# A minibinder for a Bradyrhizobium two-component response regulatory protein

Target sequence: MRILVVDDQKDVRAMISMVLRVNQFDVVEAGTATAGLQLFREQAFDAAIVDIYLEESNGLDLVSGLRALMPDLPVVAVSGMSAFDGAAMSDELTRVVYLQKPFRPAELMHAVELARTAVKDNKSAASLSACAG

Starting binder sequence: SKRKKALKLLKKLIDKYNKIFLNIISWGKRNFSPEEYKDFAEEFEILYEKLIEQIIREVEEEANQ

Co-folded model of the target and the binder:
Amino acid sequence: MRILVVDDQKDVRAMISMVLRVNQFDVVEAGTATAGLQLFREQAFDAAIVDIYLEESNGLDLVSGLRALMPDLPVVAVSGMSAFDGAAMSDELTRVVYLQKPFRPAELMHAVELARTAVKDNKSAASLSACAG
Amino acid sequence: SKRKKALKLLKKLIDKYNKIFLNIISWGKRNFSPEEYKDFAEEFEILYEKLIEQIIREVEEEANQ
Repeated sequence: MRILVVDDQKDVRAMISMVLRVNQFDVVEAGTATAGLQLFREQAFDAAIVDIYLEESNGLDLVSGLRALMPDLPVVAVSGMSAFDGAAMSDELTRVVYLQKPFRPAELMHAVELARTAVKDNKSAASLSACAG
Repeated sequence: SKRKKALKLLKKLIDKYNKIFLNIISWGKRNFSPEEYKDFAEEFEILYEKLIEQIIREVEEEANQ
């Protein structure tokens, strides 16, 4: 299982990568949104971990770009700000799990599992709702 | 020899990961409260030990082929 990690802070990115590798994931790192999107086009990924506040770009714009290519991509959005305004009003930004820095290894792994469950649960709920109508 | 080259690679990898580990511990010290840092450090040390064991096994398996 391969995870894309996009964060411009080297120490945070290294910590995320180390936790994921211990948990049997293949990790591909990117320091910018542009590099992350390019890597996503070139390889198959099962999830993405994206920092919202990338130095030269908006991490939520990257999530939208990734979800345009893979609508059910499990995503963990990482934030260094305590105040996240929930500006994710678009359909591509639904079912994103938000994780505030700093976080412990177990909190990262929980967020990844929640993100994978969120894409499955919404699919199941939507299917049941369609049957009711 | 193949074994000697594998041991040199292993030492280099462990030295690299030890430096990364220390940087992450320092990051935790800066970003967590003192009580939260203790829990983070204990948890991360366990993960780090598991990573080192995985690296040792992978290098040893490659040397035994």

Every structure and outcome here comes from a model's prediction, not from an experiment.

## Around the target's V22 and R104

Q: True or false: changing the binder's D to T at position 39 and Q to R at position 54 would boost predicted affinity.

A: False; predicted affinity goes down, so the starting design stays. In the binder's second helix, T39 rests more fully against target R104, while position 54 shifts its hydrogen bond from the backbone of target V22 to that of R21. These contacts do not clearly explain the loss.

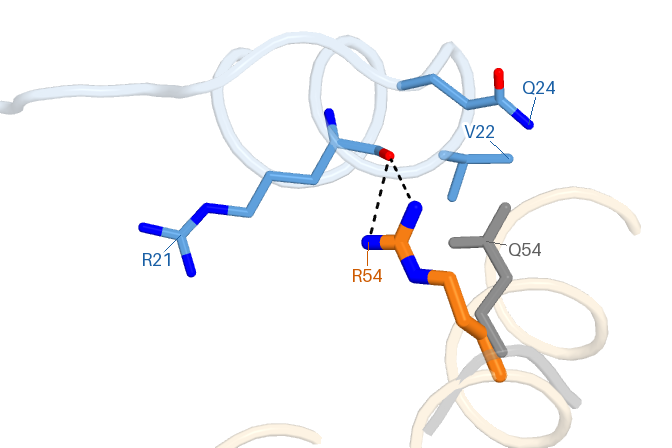
Q to R at position 54, with the old side chain gray, the new one orange, and target R21, V22 and Q24 blue. Throughout, dashed lines are the polar contacts of just the one model drawn; a bond that most other predictions lack is treated as absent in the text.

Q: Are N to S at position 23, F to H at position 32 and E to I at position 43 predicted to strengthen or weaken binding?

A: They are predicted to weaken it greatly, leaving no reliable pose. Isoleucine cannot reproduce binder E43's salt bridge with target R104 or its hydrogen bond to the target's A106 backbone, though the other changes may share the blame.

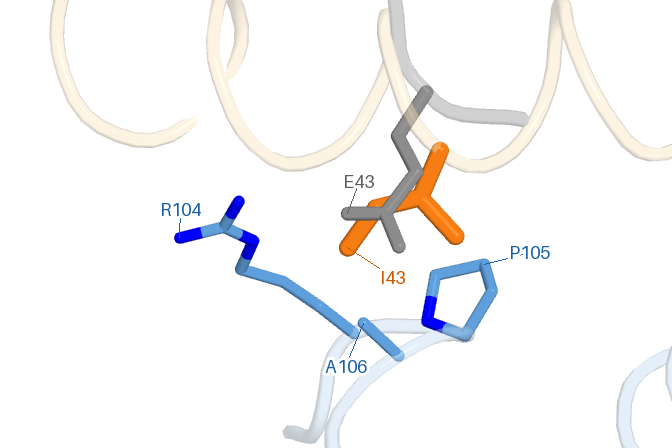
E to I at position 43, laid onto the earlier pose beside target R104, P105 and A106.

Q: Should F to E at position 32 and Y to I at position 48 go into affinity maturation?

A: No; predicted binding falls sharply, and the binder's placement becomes uncertain. Two aromatic rings disappear: the binder loop's F32, which covers target P102, F103 and R104, and Y48, which meets target M18.

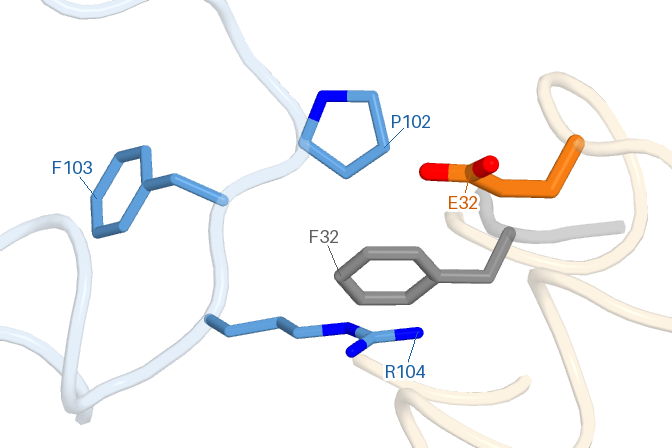
F to E at position 32, near target P102, F103 and R104.

Q: Should I expect I to L at position 20 and E to D at position 43 to leave binding intact, or alter it?

A: Expect it to become much worse, with no dependable pose. Both changes look conservative, but leucine reshapes a contact with target M18, and the shorter aspartate may struggle to reach target R104 and A106.

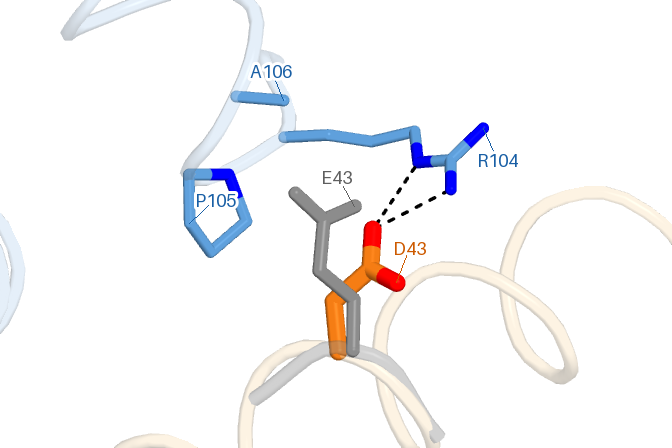
E to D at position 43, near target R104, P105 and A106.

## Along the target helix from D11 to V22

Q: True or false: K to Q at position 50 and L to Y at position 51 would boost predicted affinity.

A: True; predicted affinity rises greatly, making this the best design so far. Both second-helix positions keep their contacts, and Y51 reaches target R21 as well as M18 and V22, although binder F44 leaves target M18. The broader ring plausibly suits arginine's long side chain, but neither change is tested alone.

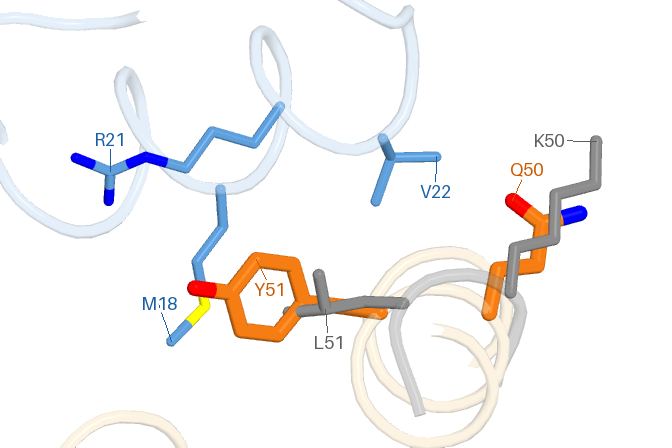
L to Y at position 51 and K to Q at position 50, near target M18, R21 and V22.

Q: Are I to R at position 24 and E to G at position 43 predicted to strengthen or weaken binding?

A: The prediction is far weaker binding, without a settled pose. Arginine brings charge where the first helix meets nonpolar target A14 and M15, while glycine removes the salt bridge to target R104.

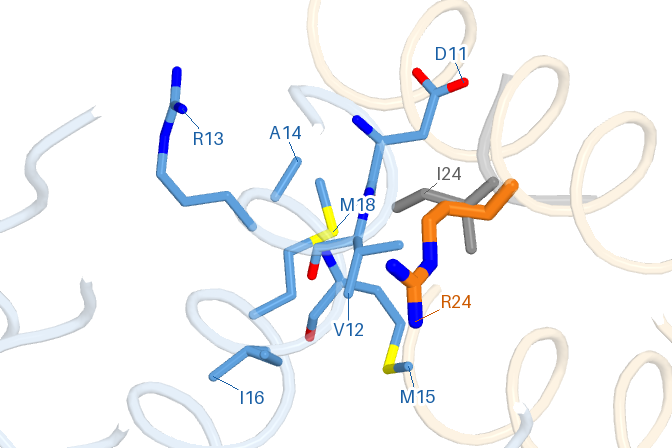
I to R at position 24, laid onto the earlier pose near target A14, M15 and M18.

Q: Should N to G at position 23 and Y to F at position 51 go forward?

A: No; they severely undermine modelled binding, and no clear pose emerges. Binder N23 only grazes target D11, but glycine may loosen the first helix. Phenylalanine removes the hydroxyl from the ring beside target R21.

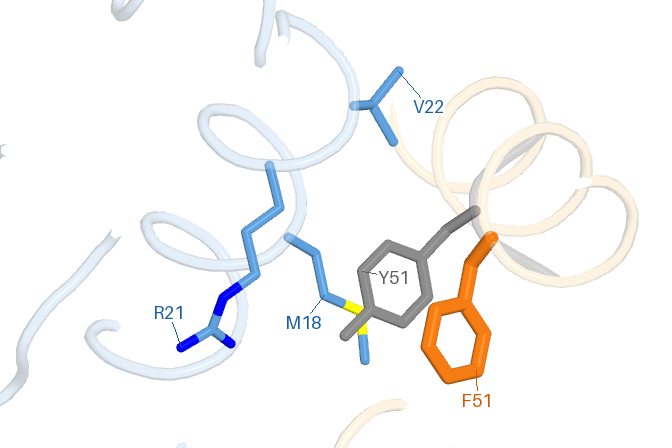
Y to F at position 51, laid onto the earlier pose beside target M18, R21 and V22.

Q: Should I expect Y to L at position 17, E to L at position 43 and F to Y at position 44 to leave binding intact?

A: No; expect a large loss and an unresolved pose. The binder gives up a ring on target M18 and its charge partner for target R104, and adds a hydroxyl near nonpolar target M15.

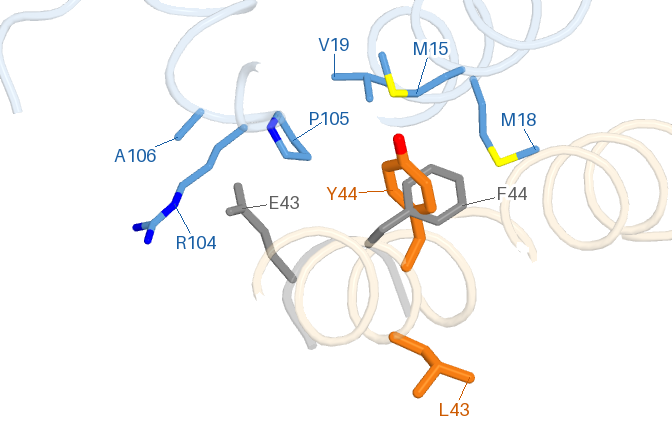
F to Y at position 44 and E to L at position 43, near target M15, M18, R104 and P105.

Q: True or false: W to H at position 27, F to W at position 40 and F to I at position 44 would raise predicted affinity.

A: False; predicted affinity plunges, with no trustworthy pose. Histidine may underfill binder W27's place against target V12, M15 and P102, while W40 may crowd target R104 and P105.

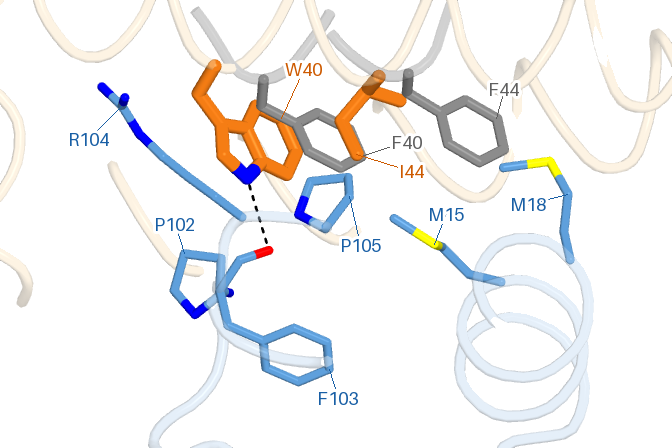
F to W at position 40 and F to I at position 44, near target M15, R104 and P105.

Q: Are N to Y at position 23 and Q to V at position 50 predicted to strengthen or weaken binding?

A: They are predicted to weaken it sharply. Position 23 still brushes target D11 and position 50 still lies against target V22, so the contacts leave this unexplained.

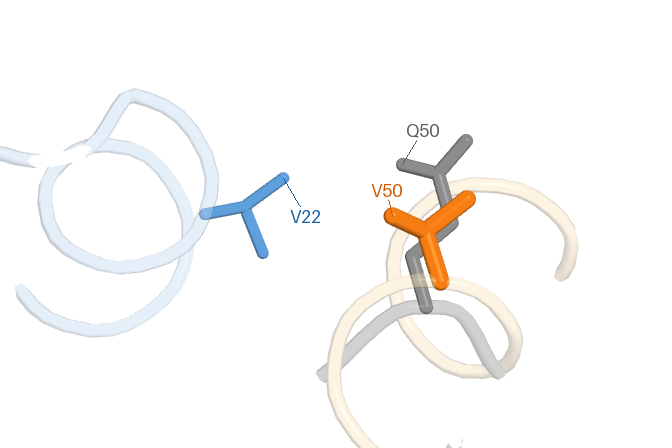
Q to V at position 50, beside target V22.

Q: Should F to M at position 44, Q to L at position 54 and I to T at position 56 go into affinity maturation?

A: Yes; predicted binding improves, and this becomes the best design so far. Binder M44 keeps target M15 and adds P105, L54 settles against target R21, and position 56 still makes no lasting contact. Flexible methionine may let the surfaces fit closer, since binder I24, F40 and E43 also gain packing, but no change is isolated.

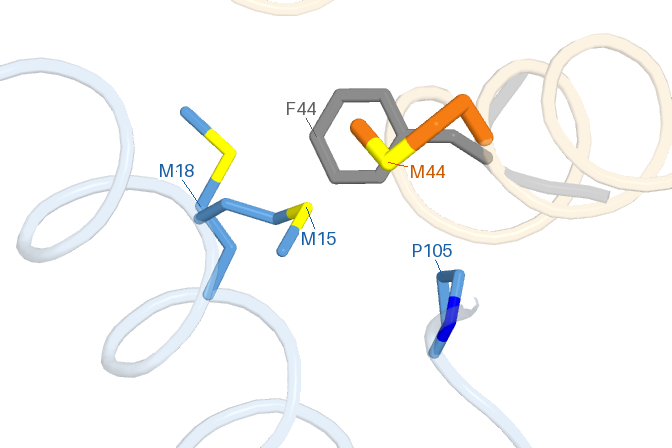
F to M at position 44, near target M15, M18 and P105.

Q: Should I expect N to D at position 23 and Q to H at position 50 to preserve binding, or alter it?

A: Expect it to worsen greatly, with the pose in doubt. Aspartate may repel target D11, and histidine may fit less well against target V22.

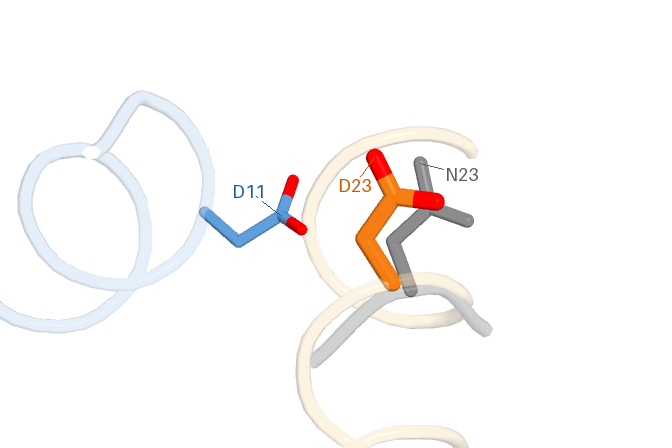
N to D at position 23, laid onto the earlier pose beside target D11.

Q: True or false: E to D at position 36 and L to N at position 47 would boost predicted affinity.

A: False; predicted affinity stays about level, and neither change is kept. Position 36 has no stable contact either way. Binder L47 sits against target M18, V19, V22 and P105, whereas N47 only skims the surface, a surprising tolerance that the contacts do not explain.

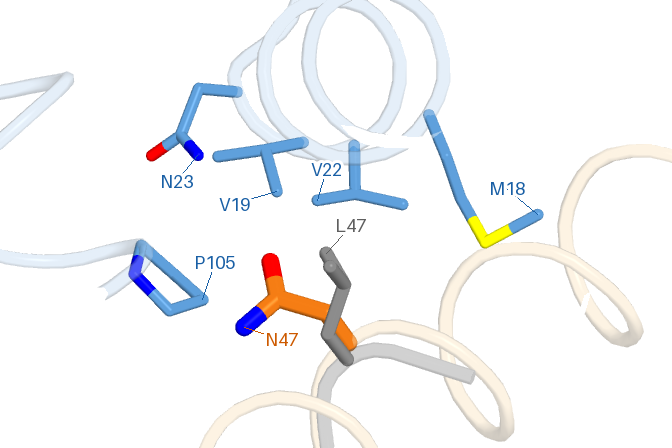
L to N at position 47, near target M18, V19, V22 and P105.

Q: Are N to S at position 31, E to P at position 43 and Y to E at position 51 predicted to strengthen or weaken binding?

A: Predicted binding is much weaker. Binder S31 still meets target P102, but P43 loses the polar links to target R104 and A106 and may strain its helix. Binder E51 forms a salt bridge with target R21 while surrendering the ring's packing.

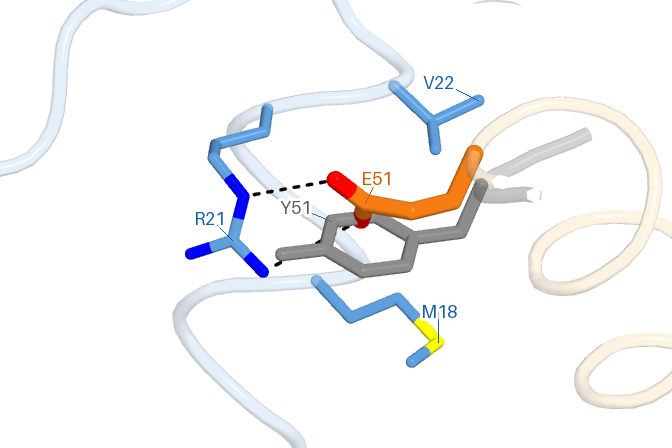
Y to E at position 51, near target M18, R21 and V22.

Q: Should Q to K at position 50 and Y to L at position 51 go forward?

A: No; restoring these starting residues lowers predicted binding. Leucine still touches target M18, R21 and V22, but lacks the hydrogen bond that Y51 makes to target R21 in the best design so far. That suggests the hydroxyl matters, although position 50 changes too.

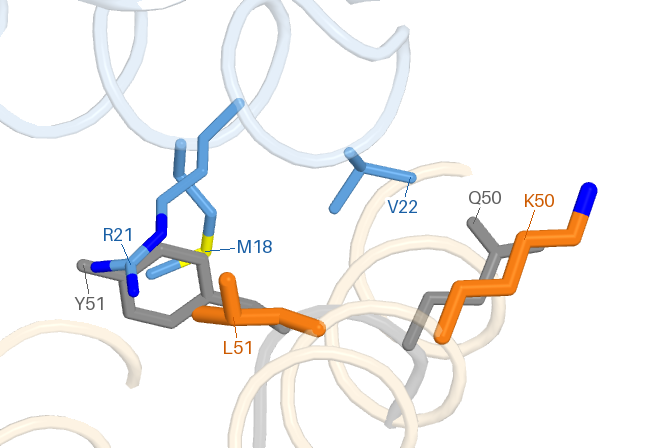
Y to L at position 51 and Q to K at position 50, near target M18, R21 and V22.

Q: Should I expect N to Q at position 23 and L to F at position 54 to leave binding intact?

A: No; expect a steep decline. Binder Q23 stays marginal, while F54 loses its hold on target R21, Y51 loses its hydrogen bond there, and W27 leaves target M15. The bulkier ring may disturb the fit.

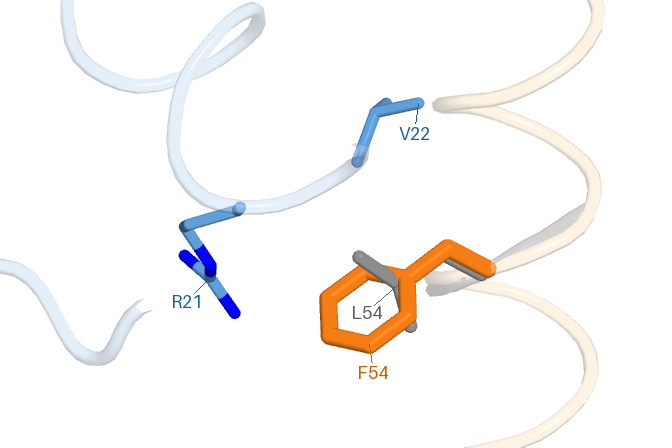
L to F at position 54, near target R21 and V22.

## Between the target's M15 and its P102 loop

Q: True or false: I to V at position 24 and F to I at position 40 would raise predicted affinity.

A: False; predicted affinity drops heavily, with no convincing pose. Both side chains border target M15, so shrinking them together may leave a gap.

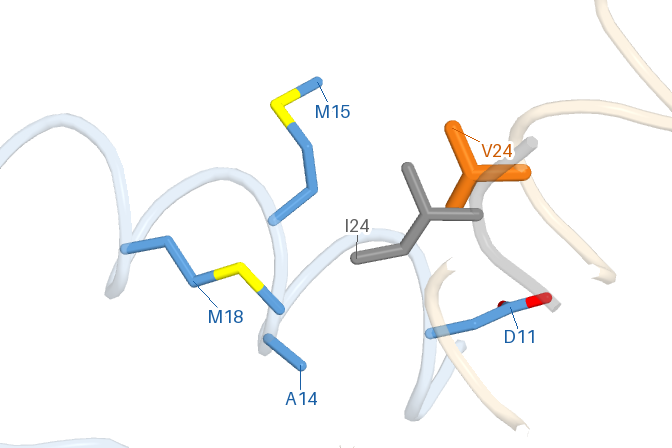
I to V at position 24, near target D11, A14, M15 and M18.

Q: Are E to F at position 36 and L to M at position 47 predicted to strengthen or weaken binding?

A: They are predicted to weaken it. Binder F36 reaches target P102, F103 and R104, but binder W27, N31 and F32 lose contacts on that loop, suggesting competition for space. Binder M47 trades target M18, V19 and V22 for A106.

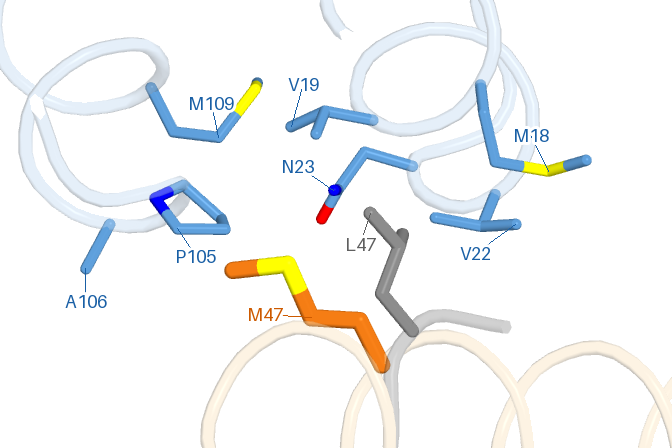
L to M at position 47, near target M18, V19, V22, P105 and A106.

Q: Should N to R at position 23 and W to V at position 27 go into affinity maturation?

A: No; computed binding is far poorer and the pose unreliable. Arginine could in principle pair with target D11, but valine is probably too small to span target V12, M15 and P102.

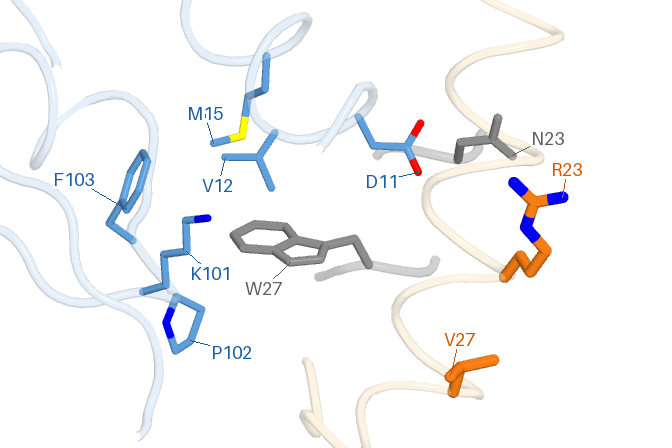
W to V at position 27 and N to R at position 23, laid onto the earlier pose near target D11, V12, M15 and P102.

## The whole interface

The best design overall carries Q50 and Y51, then M44, L54 and T56. It has a confidently modelled interface and is predicted to bind far better than the start.

Final binder sequence: SKRKKALKLLKKLIDKYNKIFLNIISWGKRNFSPEEYKDFAEEMEILYEQYIELITREVEEEANQ

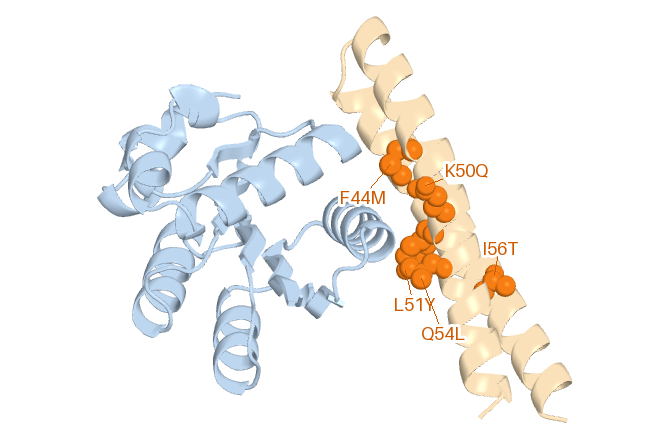
The final complex, with the target pale blue, the binder pale orange and side chains that differ from the start as orange spheres.

The predictions favor nonpolar cover for target M15, M18, P102 and P105: isoleucines at binder positions 20 and 24, aromatic rings at 27, 32 and 40, and methionine at 44. They also favor glutamate at 43 for target R104 and A106, and tyrosine at 51, flanked by Q50 and L54, for target R21 and V22. Position 47 appears more forgiving.

They disfavor shrinking or charging the nonpolar contacts at 24, 27, 32 and 40, and adding rings at 36 or 54. Every variant replacing binder E43 or N23 fares much worse, despite N23's faint contact. Because changes always come in groups, these preferences for single positions remain inferences.